Interviewer: The target is the Ty3 transposon capsid-like protein domain-containing protein from Tanacetum cinerariifolium.

Target sequence: MKQLMTAEFCLVEEIQRMEYELCNLKVREYNIVAYTQRFNELALMCPRMVEPEKVKVDAYIQGLTENIKGEVNSSKPANLNEAMRMAHKLMEKKSQARD

Starting nanobody, numbered sequentially along the chain: EVQLQESGGGLVQAGGSLRLSCAASGSTFSKYYLGWYRQAPGKQREVVAVIASGGLAGYVDSVKGRFTISRDNAKNTVYLQMNSLKPEDTAVYYCNVLLDYYGSSSEWGKGTLVTVSS

In silico complex, binder last:
């Protein structure tokens, strides 16, 4: 029983760390691909943080850089796939403009 | 640095099953969160299933109830049991670590091809 209780405590702590990471996840250095991959990984581990779909979409948009966040939000994406497609398109344009 | 090698892919009819394996070397396996990913031709690689160090698993909706991720820490291996396979599951499957951004994960391996015929 003691070892089982310890294992469950460690799992709860790890889930809480991932919930914290999800809340603070941001695009870094124009790397939208890494952001999207990590977001989807964390969403799978933390489903209560991203249900229903509207909450998941809003959470994804919240981590985008300010220079595309408003435009993605204004496109009113119906689901996460639409939000991701728009964010990746806009981030690619911003990255090319900087070059 | 952890190195991961995928195996178990092949050609299977729709409705069939396959079990993928991912063997780890070079690092302490039990502390890592691991995931299976897949990439269909012309598509972006996508996460399919994840498993925490303690065994808690998560799945994308398209595979829920059909795929099961598991780990055997004594053998340094993660598995993906794929049942009720559909042609849309056709892809190259990869495993990788999820734990952090620090660059502690291995590079992507060659993957293992799963082809599901109709």
């Amino acid at each position: 029983m003691k070892q089982l209780m310890t294992a469950e405590f460690c799992l709860v702590e790890e889930i809480q760390r991932m919930e914290y990471e999800l809340c603070n996840l941001k695009v870094r250095e124009y790397n939208i691909v890494a952001y999207t991959q990590r977001f989807n990984e964390l969403a799978l581990m933390c489903p209560r943080m991203v249900e229903p779909e509207k909450v998941k979409v809003d959470a994804y948009i919240q981590g985008l850089t300010e220079n595309i966040k408003g435009e993605v939000n204004s496109s009113k994406p119906a689901n996460l796939n639409e939000a991701m497609r728009m964010a990746h398109k806009l981030m690619e344009k911003k990255s090319q403009a900087r070059d | 640095e952890v190195q991961l090698q995928e195996s178990g892919g092949g050609l299977v009819q729709a409705g069939g099953s396959l079990r993928l394996s991912c063997a780890a070397s070079g690092s302490t396996f039990s502390k890592y969160y691991l995931g299976w990913y897949r990439q269909a031709p012309g598509k972006q690689r996508e996460v399919v299933a994840v498993i925490a160090s303690g065994g808690l698993a998560g799945y994308v909706d398209s595979v829920k109830g059909r795929f099961t991720i598991s780990r055997d820490n004594a053998k340094n291996t993660v598995y993906l049991q794929m049942n009720s396979l559909k042609p849309e599951d056709t892809a190259v499957y990869y495993c990788n670590v999820l734990l952090d951004y620090y660059g502690s994960s291995s590079e992507w391996g060659k993957g293992t091809l799963v082809t599901v015929s109709s």

Designer: Every structure and binding outcome here comes from computed predictions of the interface, not from measurement.

Interviewer: The binder's Gly54, in CDR2, grazes target Glu14. Could Gly54→Asp strengthen binding?

Designer: No, predicted binding stays level. Asp54 rests against target Leu11, but binder Leu56 loses target Ile15 and Met45. Even with some added framework contacts, the changes seem to cancel.

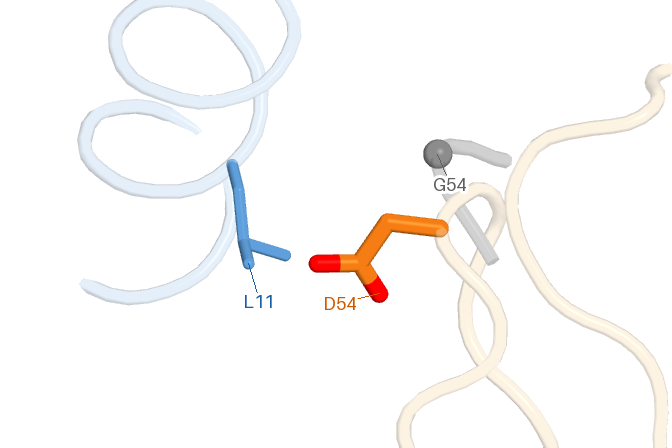
Gly54→Asp beside target Leu11, with the old side chain gray, the new one orange and target residues blue. Throughout, dashed lines are the polar contacts of just the one model drawn; the text follows the consensus of the predictions, so the two can differ.

Interviewer: Also in CDR2, Val50 lies against target Leu44 and Met45, and Leu56 against Leu11, Ile15 and Met45. Is the effect of Val50→Glu + Leu56→Tyr positive, negative or null?

Designer: Strongly negative, in the prediction, with no reliable binding arrangement. Burying a charge against greasy Leu44 and Met45 is a plausible cause, but this step cannot separate the mutations.

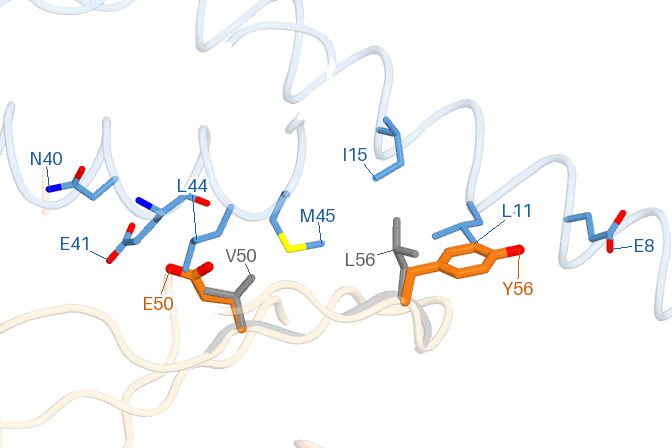
Val50→Glu + Leu56→Tyr, overlaid on the parent's pose near target Leu11, Ile15, Leu44 and Met45.

Interviewer: The binder's Leu98, in CDR3, leans on target Glu41. Would Leu98→Ile be a gain or a loss?

Designer: Neither, as modelled. Ile98 keeps that contact and adds a backbone hydrogen bond to target Arg38, while binder Tyr101 slips off Arg38. Similar size and greasiness probably make the two interchangeable.

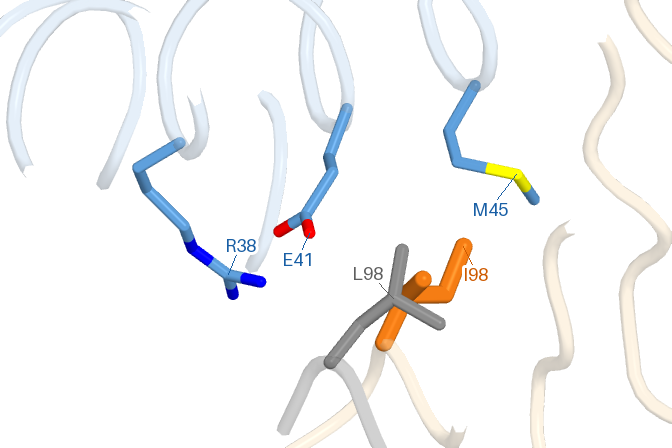
Leu98→Ile with target Arg38, Glu41 and Met45.

Interviewer: Gly58, in the binder's CDR2, just brushes target Leu44 and Met45. What is the expected effect of Gly58→Glu?

Designer: It is expected to diminish binding, and the model finds no convincing placement. A negative charge may be poorly accommodated beside these hydrophobic residues.

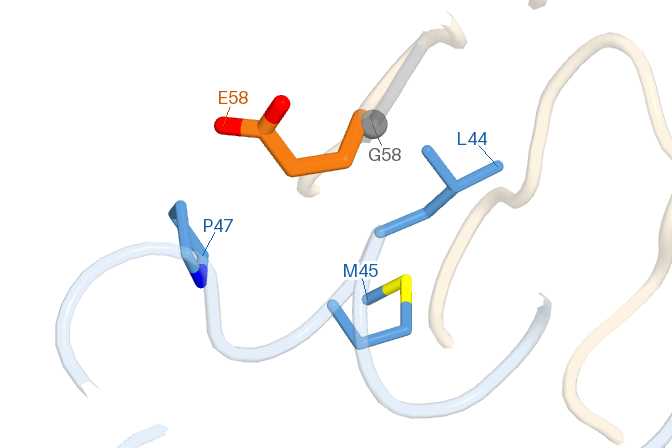
Gly58→Glu, overlaid on the parent's pose near target Leu44, Met45 and Pro47.

Interviewer: Back to binder Leu98, against target Glu41. Would swapping the parent sequence for the Leu98→Met variant improve things?

Designer: No, it's a predicted lateral change. Met98 only skims target Arg38, and binder Tyr101 trades Arg38 for Glu21. Leucine's contact with Glu41 appears dispensable.

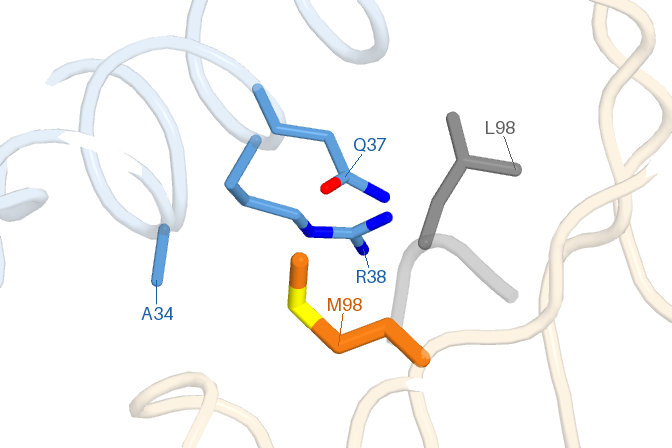
Leu98→Met with target Ala34, Gln37 and Arg38.

Interviewer: Could Gly58→Arg + Leu98→Val boost binding? The glycine grazes target Leu44 and Met45, and the leucine touches Glu41.

Designer: No, computed binding holds steady. Arg58 lies along Leu44 and Met45, perhaps using the hydrocarbon part of its flexible chain. Val98 hardly reaches the target, and binder Leu56 loses Ile15 and Met45, so gains and losses may offset each other.

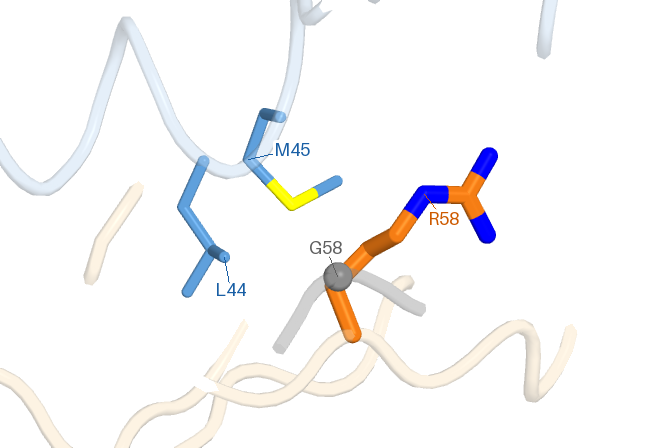
Gly58→Arg with target Leu44 and Met45.

Interviewer: Tyr33, in CDR1, hydrogen-bonds to target Glu14 and presses on Glu14 and Met18. Ala52, in CDR2, barely reaches Met45. Is Tyr33→Asp + Ala52→Glu positive, negative or null?

Designer: Null, by prediction. Asp33 gives up Glu14 for a salt bridge with target Arg17 and still touches Met18, while Glu52 meets Met45. The new charge pair may simply compensate for the lost hydrogen bond.

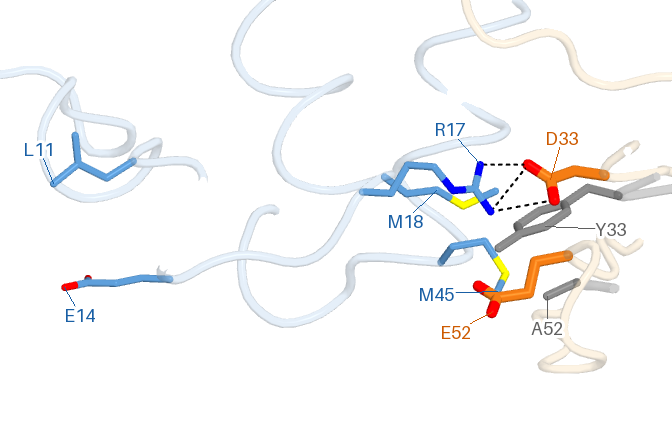
Tyr33→Asp + Ala52→Glu with target Glu14, Arg17, Met18 and Met45.

Interviewer: Would Gly58→Tyr, at that light contact with target Leu44 and Met45, be a gain or a loss?

Designer: A predicted loss, with no dependable pose. Since arginine can be accommodated, length alone seems not to be the problem. A broad, rigid ring may have no way to bend clear.

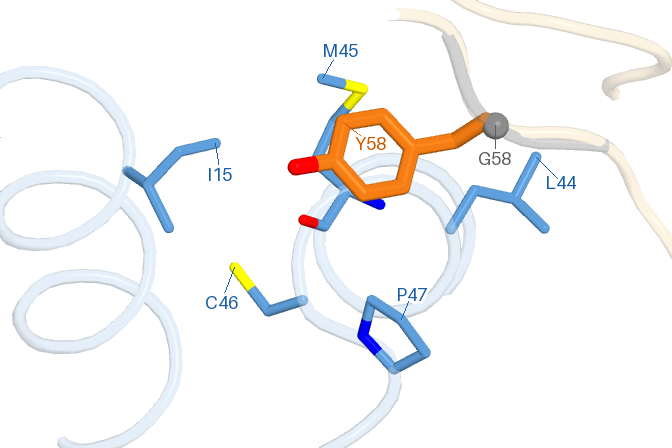
Gly58→Tyr, overlaid on the parent's pose near target Leu44, Met45 and Pro47.

Interviewer: Binder Ser53 hydrogen-bonds to target Glu14, and Tyr101, in CDR3, sits on Ala34 and Arg38. What should we expect from Ser53→Thr + Tyr101→Phe?

Designer: No real effect on predicted binding. Threonine retains a hydroxyl and the bond to Glu14, while Phe101 moves to target Glu21. Binder Gln44 also gains a hydrogen bond to target His88, without any net benefit. The parent sequence is still the starting one.

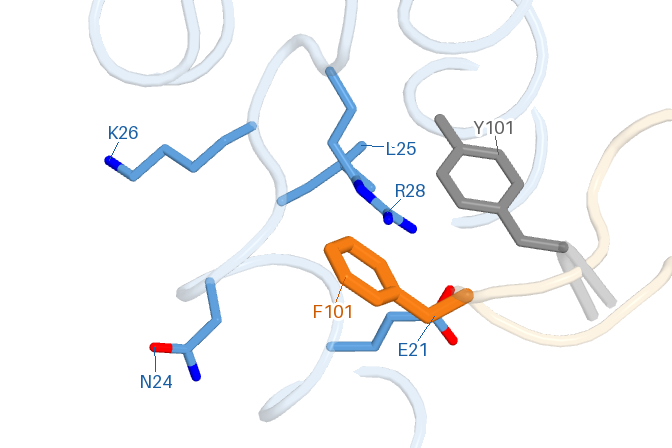
Tyr101→Phe with target Glu21, Leu25, Lys26 and Arg28.

Interviewer: Binder Tyr33 still holds target Glu14 and Met18. Would the Tyr33→Asn variant improve on the parent sequence?

Designer: Yes, a predicted improvement, and it becomes the parent sequence. Asn33 keeps the hydrogen bond to Glu14 without the ring's packing. Binder Tyr37 gains packing on target Glu41, while Leu56 loses Met45. A compact, neutral donor may let the surfaces settle together better, though the contacts don't fully explain the gain.

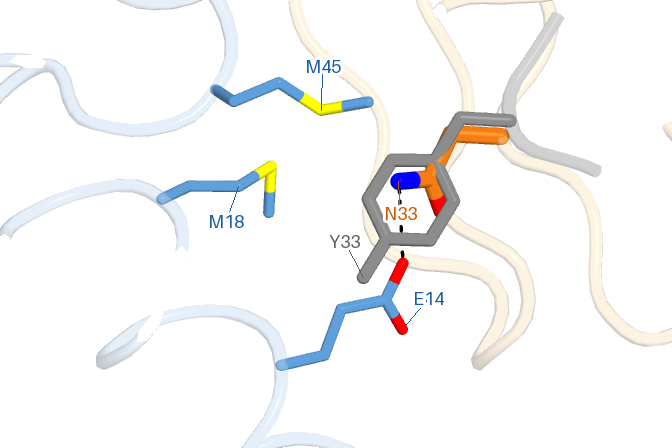
Tyr33→Asn with target Glu14, Met18 and Met45.

Interviewer: In this parent, Gly54 skims target Leu11 and Glu14, and Leu56 touches Ile15. Could Gly54→Asn + Leu56→Tyr boost binding?

Designer: Yes, it likely does, and both mutations carry forward. Asn54 rests on Leu11, while Tyr56 lies against target Met45 and hydrogen-bonds to the backbone of Leu44. Binder Leu98 also reaches Met45, although Tyr102 loses a bond to target Lys26's backbone.

Tyrosine offers a greasy face with a polar tip, which plausibly suits this site, but the credit belongs to the pair. Its acceptance here also points to Glu50 as the earlier problem, albeit in a different background.

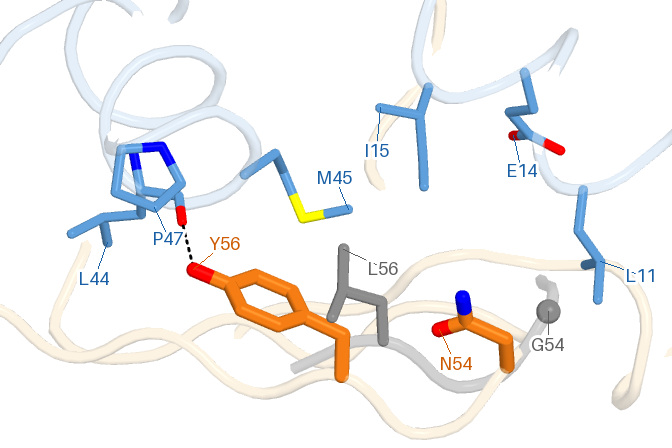
Gly54→Asn + Leu56→Tyr with target Leu11, Ile15, Leu44 and Met45.

Interviewer: Binder Gly58 now brushes only target Leu44. Is the effect of Gly58→Asn positive, negative or null?

Designer: Positive, as computed, so Asn58 joins the parent sequence. It nestles against Leu44 and hydrogen-bonds to its backbone. A small, uncharged amide can probably donate that bond without glutamate's charge or tyrosine's bulk.

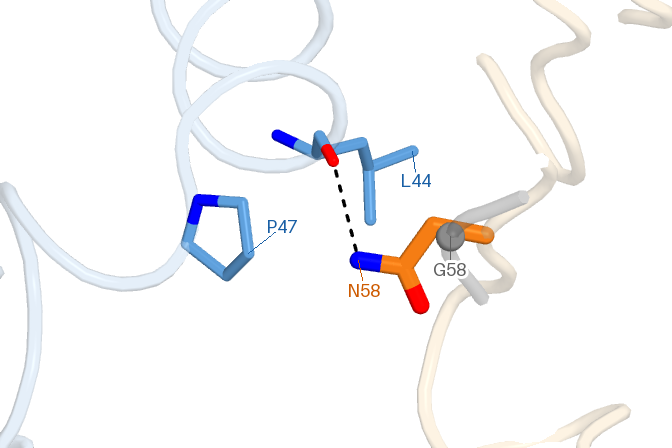
Gly58→Asn with target Leu44 and Pro47.

Interviewer: Leu34, in CDR1, has no consistent contact with the target. Would Leu34→Met be a gain or a loss?

Designer: Neither, in the model. Met34 makes no lasting contact either, which probably explains it. Elsewhere, binder Gln44 loses its bond to target His88, and binder Asp100 approaches the like-charged target Glu21, at no evident cost.

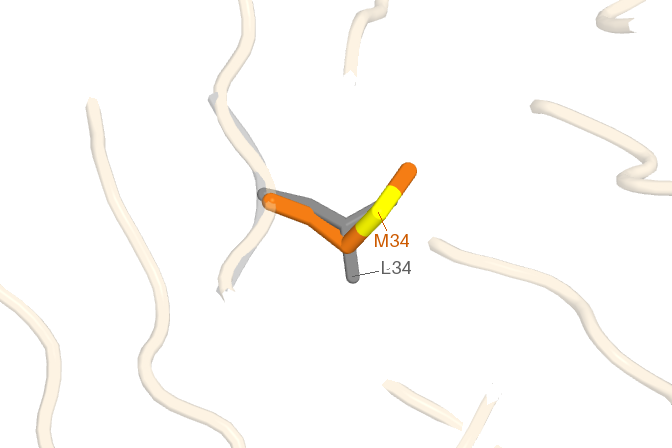
Close-up of Leu34→Met, with no target residue near enough to draw.

Interviewer: That Asp100, in CDR3, only grazes target Glu21 and Arg38. What is the expected effect of Asp100→Thr?

Designer: Essentially none is expected. Thr100 is just as peripheral, so the charge seems unimportant. Binder Tyr101 loses its contacts with target Leu25, Lys26 and Arg28, suggesting that this part of the grip is adaptable.

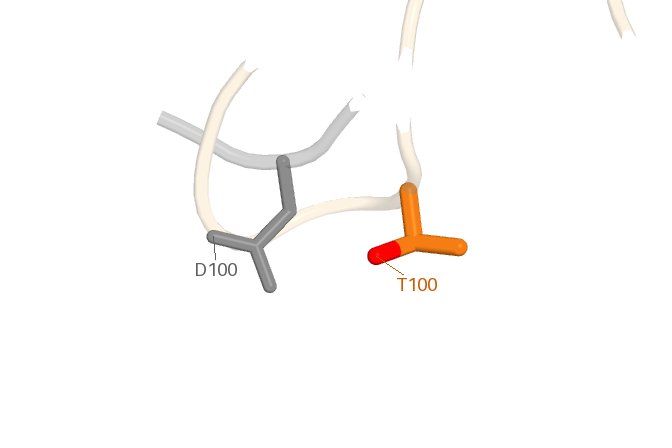
Close-up of Asp100→Thr, with no target residue near enough to draw.

Interviewer: Binder Asn58 touches target Leu44 and bonds to its backbone, while Leu98 contacts Glu41 and Met45. Would Asn58→Asp + Leu98→Val improve on the parent sequence?

Designer: No, it's a large predicted setback, leaving no credible pose. Aspartate has asparagine's shape but cannot donate a hydrogen bond to a backbone carbonyl, and its charge would repel that oxygen. Asp58 is the likelier cause, since glutamate also hurts there and Val98 is tolerated in an earlier pair, but neither mutation is isolated.

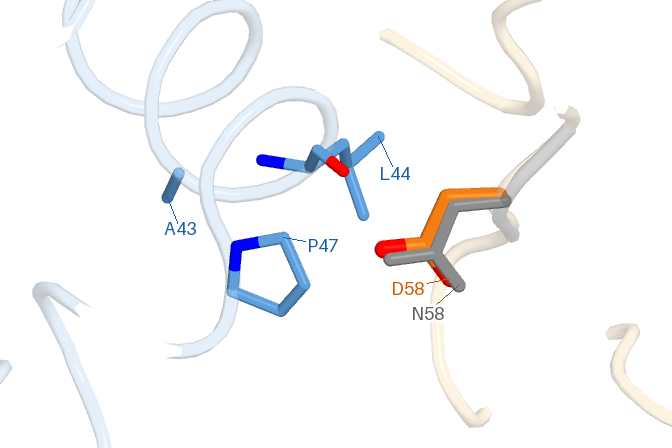
Asn58→Asp, overlaid on the parent's pose near target Ala43, Leu44 and Pro47.

Interviewer: Ser105, in CDR3, makes no steady contact with the target. Could Ser105→Pro boost binding?

Designer: No, binding likely stays level. Pro105 also stays clear of the target, and the loop apparently tolerates its stiffer backbone.

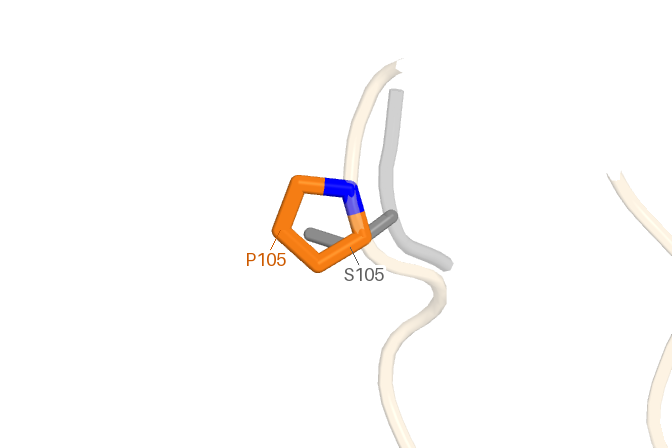
Close-up of Ser105→Pro, with no target residue near enough to draw.

Interviewer: Binder Leu99 makes a backbone hydrogen bond to target Arg38. Is Leu99→Trp positive, negative or null?

Designer: The predicted effect is null. Trp99 keeps the bond, and its large ring finds no new partner. A backbone interaction presumably cares little about which side chain is attached.

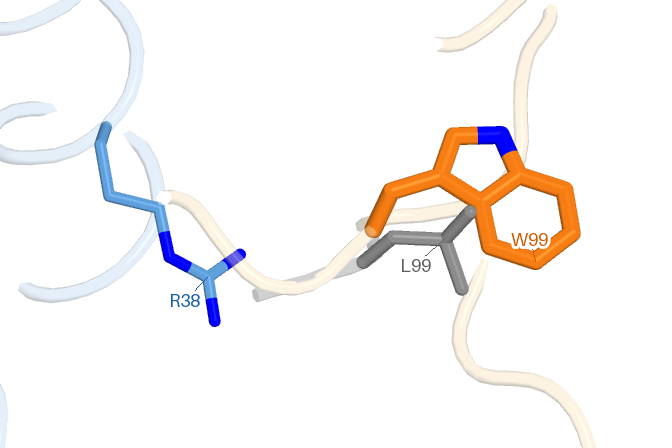
Leu99→Trp with target Arg38.

Interviewer: Binder Ala52 lightly touches target Met45, and Tyr102 lies against Arg28. Would Ala52→Pro + Tyr102→Asn be a gain or a loss?

Designer: A loss, as predicted. Pro52 meets Met45, but binder Tyr56 loses both Met45 and its bond to Leu44. Asn102 scarcely reaches Arg28, binder Tyr101 loses its bond to target Lys26, and binder Asp61 comes near the like-charged target Glu53. Proline may distort CDR2, or removing the ring may loosen CDR3, and this step cannot tell which.

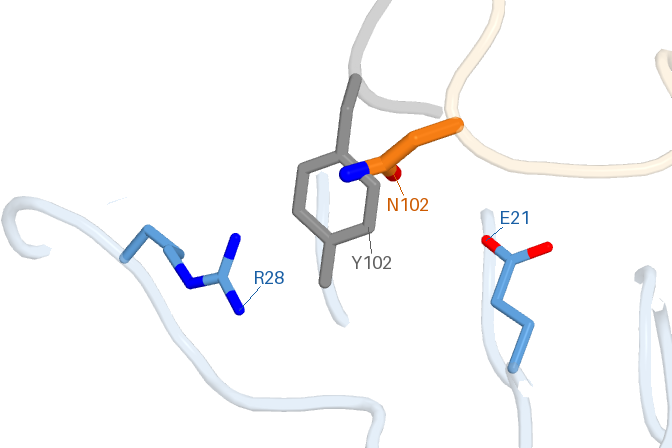
Tyr102→Asn with target Glu21 and Arg28.

Interviewer: Which design comes out best overall?

Designer: The one carrying Tyr33→Asn + Gly54→Asn + Leu56→Tyr + Gly58→Asn. It is predicted to bind far better than the starting nanobody, though confidence in its modelled interface is only moderate.

Final sequence: EVQLQESGGGLVQAGGSLRLSCAASGSTFSKYNLGWYRQAPGKQREVVAVIASNGYANYVDSVKGRFTISRDNAKNTVYLQMNSLKPEDTAVYYCNVLLDYYGSSSEWGKGTLVTVSS

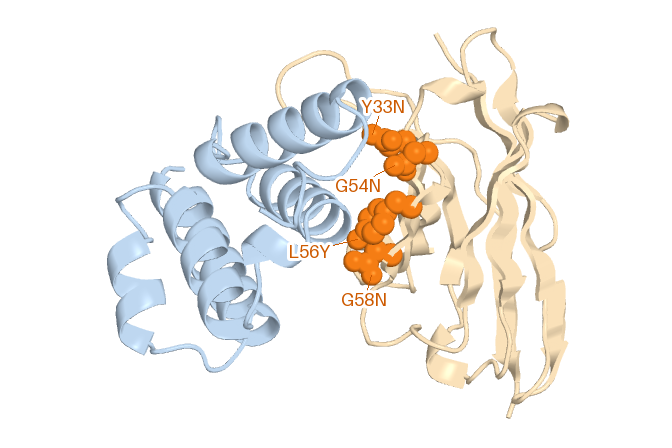
The final complex, with the target pale blue, the binder pale orange and the mutated side chains as orange spheres.

Interviewer: What does this target want from a binder?

Designer: The predictions favor covering the target's helical Leu44 and Met45 with uncharged side chains while bonding to Leu44's backbone. Binder Val47, Val50 and Val60 supply hydrophobic packing, and Tyr56 and Asn58 add the hydrogen bonds. Nearby, a small neutral donor at binder position 33 suits target Glu14, and Asn54 rests on Leu11.

Framework Tyr37 bonds to target Glu41, and Gln44 to His88. In CDR3, position 98 accepts several medium-sized hydrophobic residues, position 99 holds target Arg38 through its backbone, and the rings of Tyr101 and Tyr102 reach the target loop around Arg28. The mutations at binder positions 34, 100 and 105 make little predicted difference.

The predictions argue against an acidic residue or a bulky ring at binder position 58. Glutamate at 50, and proline at 52 together with loss of the ring at 102, also look unfavorable, though that evidence comes only from paired mutations.